Designing a nanobody against a DUF2849 domain-containing protein

The target, a DUF2849 domain-containing protein from Rhodospirillaceae bacterium: MSIRTSRIPAENTAQAITANRLSDGSVIYLTAKDNWSERIEDCQSAPDPQAAKVLLHQAQRHAANGHVVGPYLFKIEHENGTPVALGRREIIRTRGPSVGTDLKRPI

The starting nanobody, numbered sequentially along its chain: QVQLQESGGGLVQAGGSLRLSCAASGTIFKIRNMGWYRQAPGKERELVASIYSDGSIQYADSVKGRFTISRDNAKNTVYLQMNSLKPEDTAVYYCAVLTPRRGYPRSVNVYWGQGTQVTVSS

Predicted starting complex, target first:
Amino acid sequence: MSIRTSRIPAENTAQAITANRLSDGSVIYLTAKDNWSERIEDCQSAPDPQAAKVLLHQAQRHAANGHVVGPYLFKIEHENGTPVALGRREIIRTRGPSVGTDLKRPI
Amino acid sequence: QVQLQESGGGLVQAGGSLRLSCAASGTIFKIRNMGWYRQAPGKERELVASIYSDGSIQYADSVKGRFTISRDNAKNTVYLQMNSLKPEDTAVYYCAVLTPRRGYPRSVNVYWGQGTQVTVSS
């Protein structure tokens, strides 16, 4: 589980939605166009908790329609205006196969 | 490879009950998610119910309170108890099983059963 760091400023930190595509199991991200991309750069950013709740409800409708599975919120920051994942697990998820730097696997 | 065998479908009158089973076999290391989906003629396939490895469950709104998903981890089997069946529940029901994909963290392999017909008559 992550380290609790509630005191860290979140000036460039926001949240986004990731899931797996049901048709092929790929890692995907919810976009501002209410569709999904395999590129994290295309994700819609939720800058505050209320926006994050809206995104999660939006993603849950996609799961209910059988298009995606397991949508959840993850933290991002913007690097030169581009969203990048926070945390090793989400960074690894965006890059495909790891070589010797893996986080603990959830199952 | 993972093989799925669905069973328990059939014809039932409205208000009746059916229990679907889906047994996963073959080379199974871990199961992340098991679920039931259905497809009625002329419609897209939709989620009915799914259960994740942590035990959390999602139901379609149209089946909440009437359907119950459960899992027997020892048998790698997922069940769907369907009560108070309605004609609109008529569809082919598919089992899906998601497993971790080796070398692609958080990506999954998706396996589908062949489907079992459920027909609910008035």

Every structure and every effect on binding described here was computed, not measured.

1. The first candidate carried S53D in CDR2 and V108F in CDR3. The binder's Ser53 had no steady contact, while its Val108 lay against target Asn20 and Gly25, sharing a backbone hydrogen bond with Gly25. The variant was predicted to bind far less tightly than the starting design, our initial reference. It found no reliable pose, perhaps because an aromatic ring was too bulky at 108.

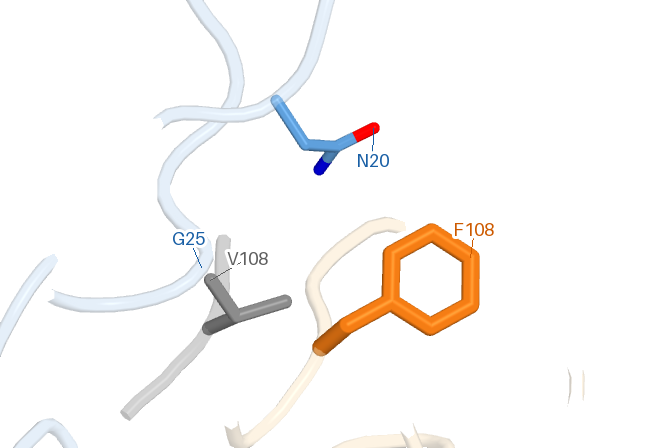
V108F beside target Asn20 and Gly25, with the old side chain gray, the new one orange and target residues blue. Dashes in these pictures mark polar contacts in a single prediction; the description keeps to bonds found in a majority of the models.

2. Next came R101K and V108D, replacing an arginine hydrogen-bonded to the backbone of target Asp24 and the valine beside target Gly25. The pair was expected to lower affinity sharply. The binder's placement became uncertain, and burying a charge where valine had packed was a plausible cause.

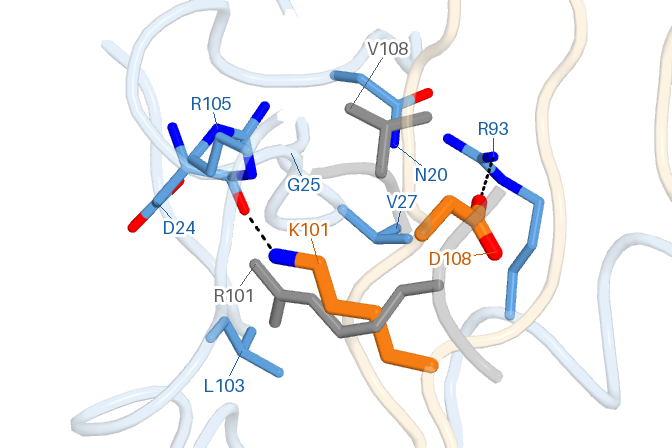
V108D and R101K with target Asn20, Asp24 and Gly25.

3. P105A and V108S changed a proline resting on target Ile92 and that same valine. Incorporating them was predicted to reduce affinity greatly. No clear binding mode emerged. Alanine may have loosened the loop, or serine may have offered too little nonpolar surface.

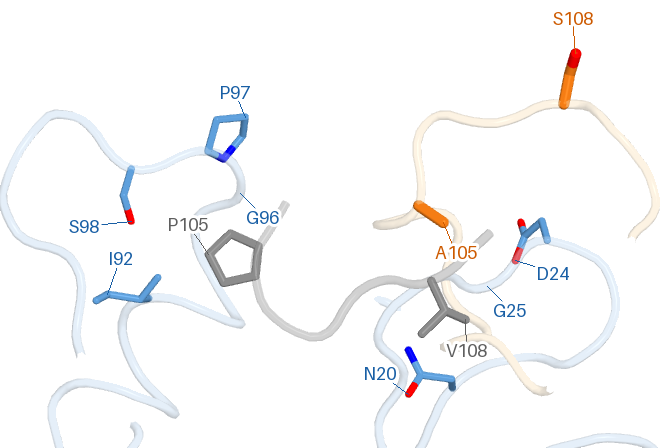
V108S and P105A, overlaid on the reference pose, near target Asn20, Gly25 and Ile92.

4. We turn to L98F and R106K. Binder Leu98 touched target Val69, while Arg106 lay against the like-charged target Arg89 and Arg93 and hydrogen-bonded through its backbone to Asn20 and Arg93. As a result of these mutations, much predicted affinity was lost. Without a dependable pose, neither could be singled out.

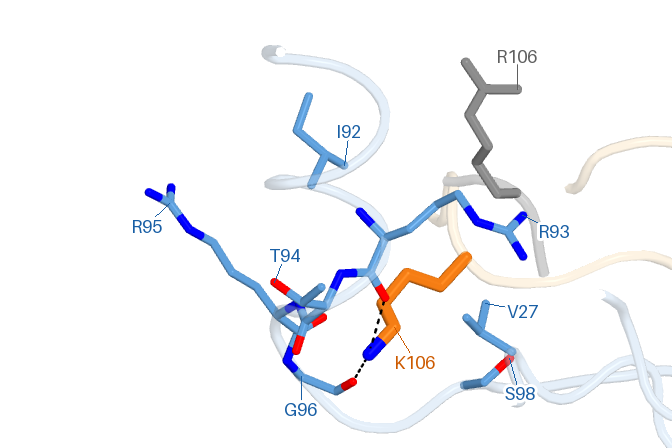
R106K near target Val27, Ile92 and Arg93.

5. I31S altered a CDR1 residue with no steady contact, and G103A a glycine that grazed target Pro97. The variant was modelled as binding far worse. It did not settle on the target, which those sparse contacts could not explain.

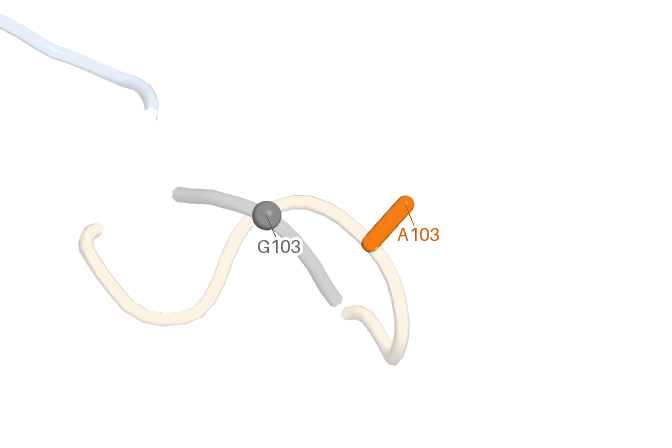
G103A, overlaid on the reference pose, with no target residue near enough to draw.

6. G103E and Y104N changed that glycine and the neighboring tyrosine, which leaned on target Pro97. The predicted complex was tighter, and this candidate became the reference. Neither new residue held a steady contact, but the pose shifted: binder Pro105 left target Ile92, and binder Arg106 moved away from target Arg89. Reduced charge repulsion may have helped.

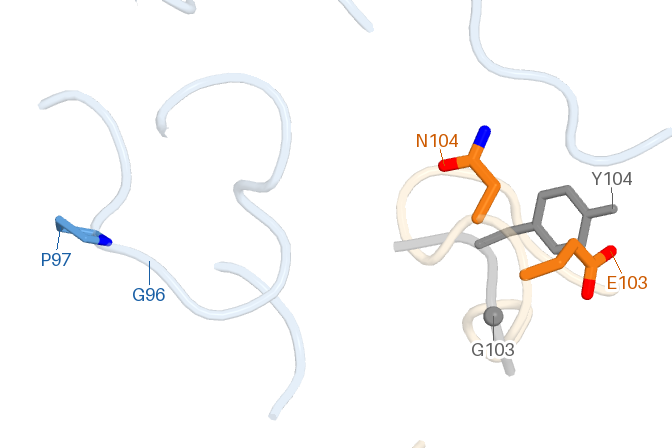
Y104N and G103E near target Gly96 and Pro97.

7. R32D reversed the charge of a CDR1 arginine hydrogen-bonded to target Asn20, and D54E lengthened a side chain with no steady partner. Together they were expected to lower affinity steeply. No convincing pose remained, possibly because the bond to Asn20 was sacrificed.

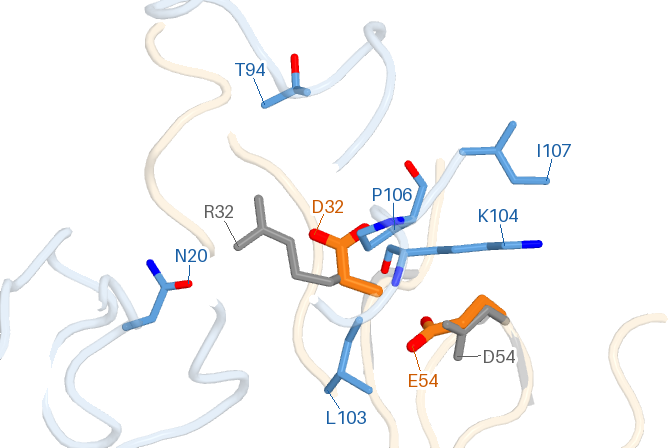
R32D and D54E, overlaid on the reference pose, with target Asn20, Thr94 and Lys104.

8. Y52F and L98F followed. Binder Tyr52 rested on target Gly70 and hydrogen-bonded to its backbone, and Leu98 met target Val69. Incorporating both left predicted affinity about the same, so the reference stayed. In a shifted pose, Phe52 still met Gly70 without the bond, and Phe98 added contact with target Leu22 as binder Val110 lost it. Gains and losses may have cancelled.

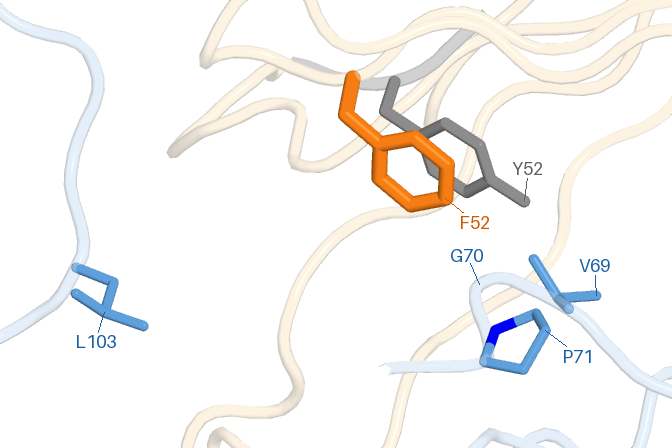
Y52F beside target Val69, Gly70 and Pro71.

9. R106T and S107D changed adjacent CDR3 residues. Arg106 by now lay against target Val27 and hydrogen-bonded to Tyr29 and, through its backbone, Asn20; Ser107 only brushed target Asn20, Gly25 and Val27. With this pair, a great deal of predicted affinity was lost. The pose was unresolved, and either a branched threonine or a carboxylate near nonpolar Val27 might have fitted poorly.

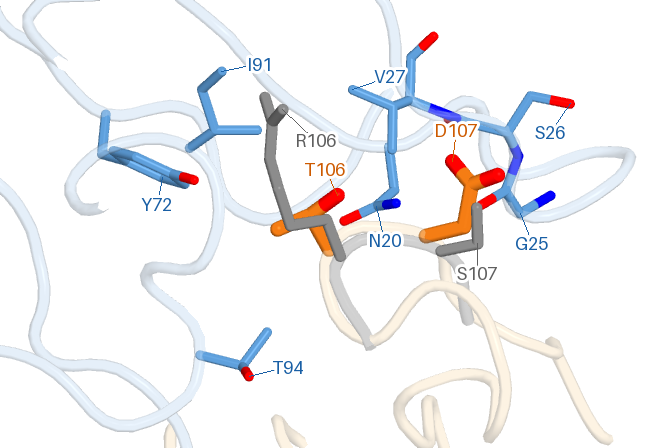
R106T and S107D, overlaid on the reference pose, near target Asn20, Gly25 and Val27.

10. S53M and V108A revisited the noncontacting serine and the valine against target Asn20 and Gly25. The variant was predicted to bind much worse. It could not be placed reliably. Alanine was perhaps too small to replace valine's packing, although methionine could have contributed.

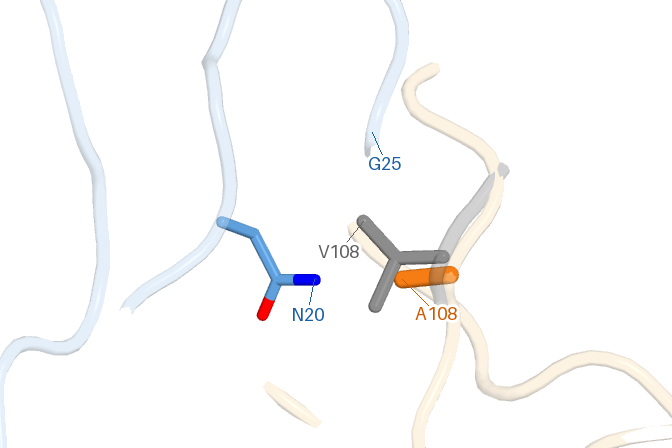
V108A, overlaid on the reference pose, beside target Asn20 and Gly25.

11. S107Y came alone, enlarging the serine that skimmed target Asn20, Gly25 and Val27. The modelled complex was far weaker than the reference. No trustworthy pose appeared, suggesting that the loop as it then stood could not accommodate the ring.

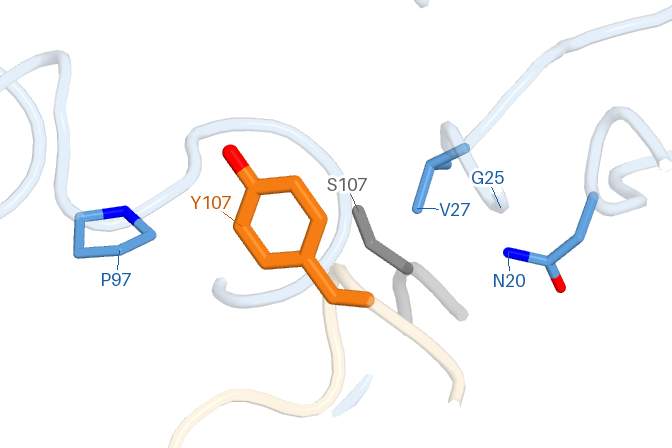
S107Y near target Asn20, Gly25, Val27 and Pro97.

12. G55S changed a CDR2 residue without steady contacts, and R106G removed the side chain that reached target Val27 and Tyr29. The pair was expected to raise affinity and was carried forward. Ser55 found no partner, while Gly106, in a shifted pose, hydrogen-bonded through its backbone to target Asn20 and Arg93. Shedding bulk and positive charge near that arginine may have let the loop sit better.

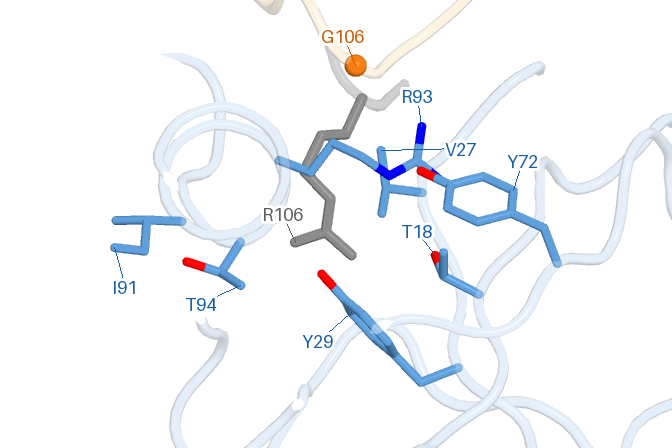
R106G with target Val27, Tyr29 and Arg93.

13. E103G and V108L replaced a glutamate grazing target Pro97 and the valine on target Asn20 and Gly25. Incorporating them hardly altered computed affinity, and neither was kept. Leu108 packed less against Gly25 but preserved the backbone bond and the Asn20 contact, so a somewhat larger aliphatic residue seemed acceptable.

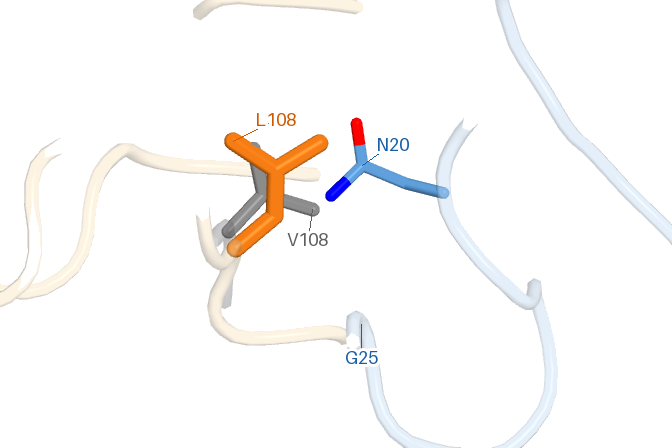
V108L beside target Asn20 and Gly25.

14. S107Y returned, now next to binder Gly106, with the serine lightly touching target Asn20 and Gly25 through Val27. As a result, predicted affinity was gained, giving a new reference. Tyr107 spread across target Ser26, Val27, Gly96 and Pro97, and binder Asn104 gained packing and a hydrogen bond to the backbone of target Ile92. The same mutation had fared badly in candidate 11, so removing Arg106 had plausibly made room for the ring.

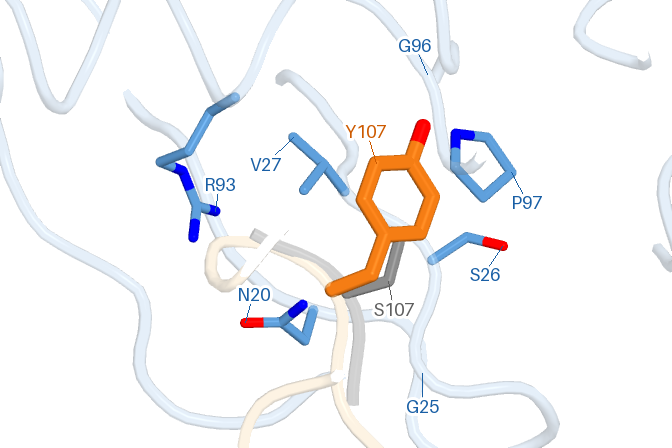
S107Y with target Ser26, Val27, Gly96 and Pro97.

15. E103Y and V110A changed a glutamate at the edge of target Pro97 and Ser98 and a valine against target Leu22. This variant was predicted to bind far worse. Its position was poorly defined. Trimming the hydrophobic cover over Leu22 was one possible cause, though tyrosine's effect was not separated.

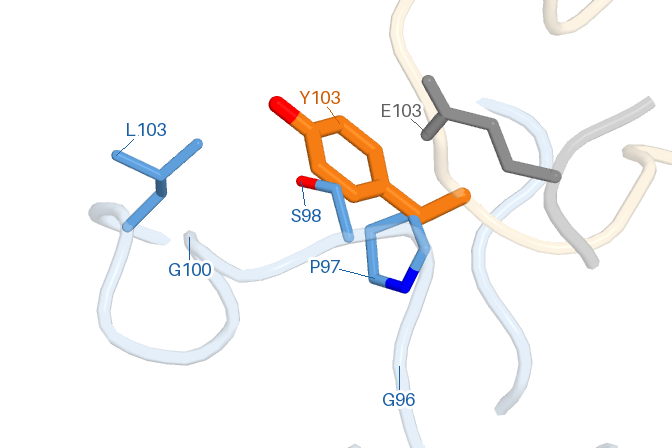
E103Y, overlaid on the reference pose, near target Gly96, Pro97 and Ser98.

16. Y52A removed the ring on target Gly70, and G106K replaced the glycine bonded to target Asn20 and Arg93. The complex was computed to be much less tight than the reference. No stable arrangement was found. Lost aromatic packing and a positive charge near Arg93 could each have been responsible.

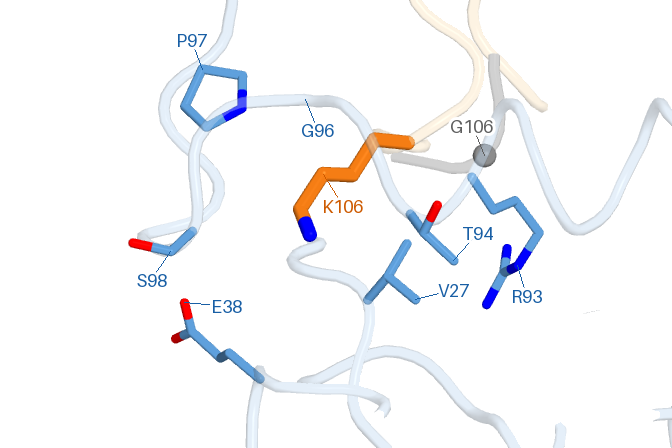
G106K near target Val27, Glu38 and Arg93.

17. Y107S and V108L exchanged the tyrosine spanning target Ser26, Val27, Gly96 and Pro97 and the valine beside target Gly25. They were expected to lower affinity, and the reference stood. Ser107 made only glancing contact and binder Asn104 let go of target Ile92, although binder Leu98 reached target Leu22. Since Leu108 kept its backbone bond and had been tolerated before, the missing ring was the likelier cause.

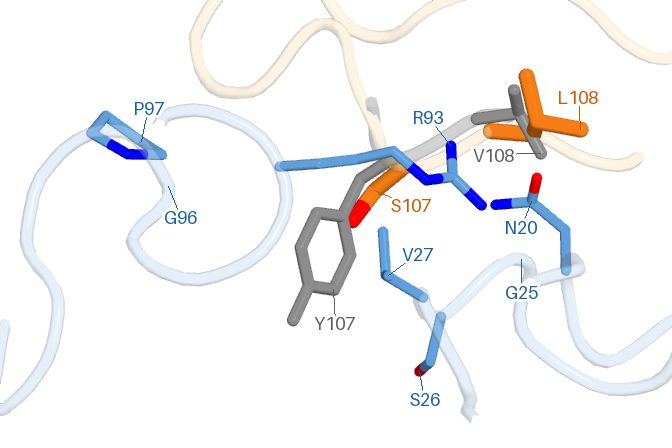
Y107S and V108L with target Asn20, Gly25, Val27 and Pro97.

18. Y52F and V108L changed the tyrosine hydrogen-bonded to target Gly70 and the valine on target Asn20 and Gly25. Incorporating both was predicted to boost affinity, and this became the reference. Phe52 lost the bond but lay against both Val69 and Gly70 of the target, while Leu108 kept the Asn20 contact and the Gly25 backbone bond. Better nonpolar packing may have helped, but each mutation had also appeared in a neutral pair, so neither earned sole credit.

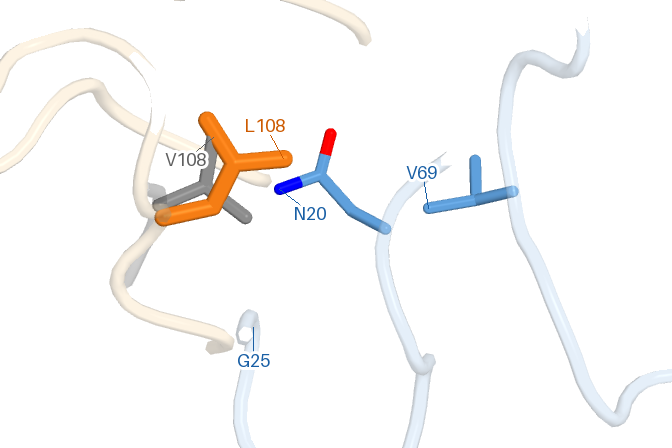
V108L with target Asn20, Gly25 and Val69.

19. G106L and V110I enlarged the glycine bonded to target Asn20 and Arg93 and the valine on target Leu22. As a result, predicted affinity fell heavily. Leu106 pressed against target Arg89, Ile92 and Arg93, and Ile110 added target Asp24 and Gly25. However, the backbone bond to Arg93 disappeared, as did binder Asn104's hold on Ile92, suggesting that the extra bulk displaced the loop.

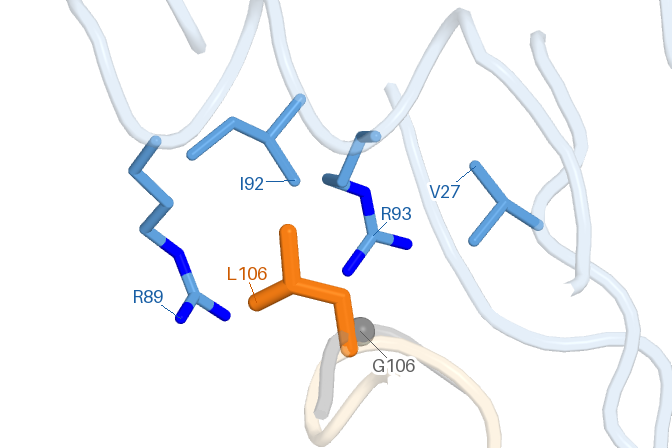
G106L near target Val27, Arg89, Ile92 and Arg93.

The best design was candidate 18, which carried Y52F, G55S, G103E, Y104N, R106G, S107Y and V108L. Its interface was confidently modelled, and it was predicted to bind far better than the starting nanobody.

Its sequence: QVQLQESGGGLVQAGGSLRLSCAASGTIFKIRNMGWYRQAPGKERELVASIFSDSSIQYADSVKGRFTISRDNAKNTVYLQMNSLKPEDTAVYYCAVLTPRRENPGYLNVYWGQGTQVTVSS

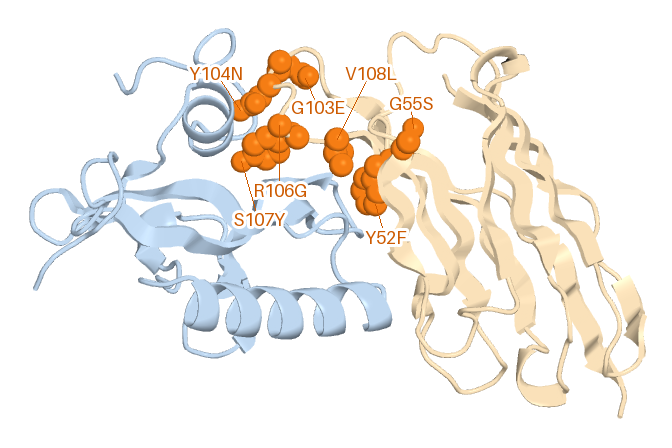
The final complex, with the target pale blue, the binder pale orange and side chains that differ from the start as orange spheres.

So what did this target want from a binder? The predictions favored a CDR3 held by backbone hydrogen bonds, from Gly106 to target Asn20 and Arg93 and from a medium-sized aliphatic residue at 108, valine or leucine, to target Gly25. With Gly106 present, they favored tyrosine at 107 across target Val27 and Pro97, while binder Asn104 bonded to the backbone of target Ile92 and Gly96.

Around that loop, the favored design kept an aromatic ring at 52 against target Val69 and Gly70, Leu98 on target Val69, and Tyr37, Val110 and Trp112 around target Leu22. Binder Arg32, Glu44, Leu47 and Arg101 hydrogen-bonded to target Asn20, His67, Ala64 and Asp24, respectively.

The predictions argued against lysine, threonine or leucine at binder position 106; small, polar or aromatic residues at 108; aspartate at 32 or 107; and alanine at 52 or 110. Those warnings came from paired mutations, so each remained tentative. Added contacts were not favored when they came at the cost of the loop's hydrogen bonds.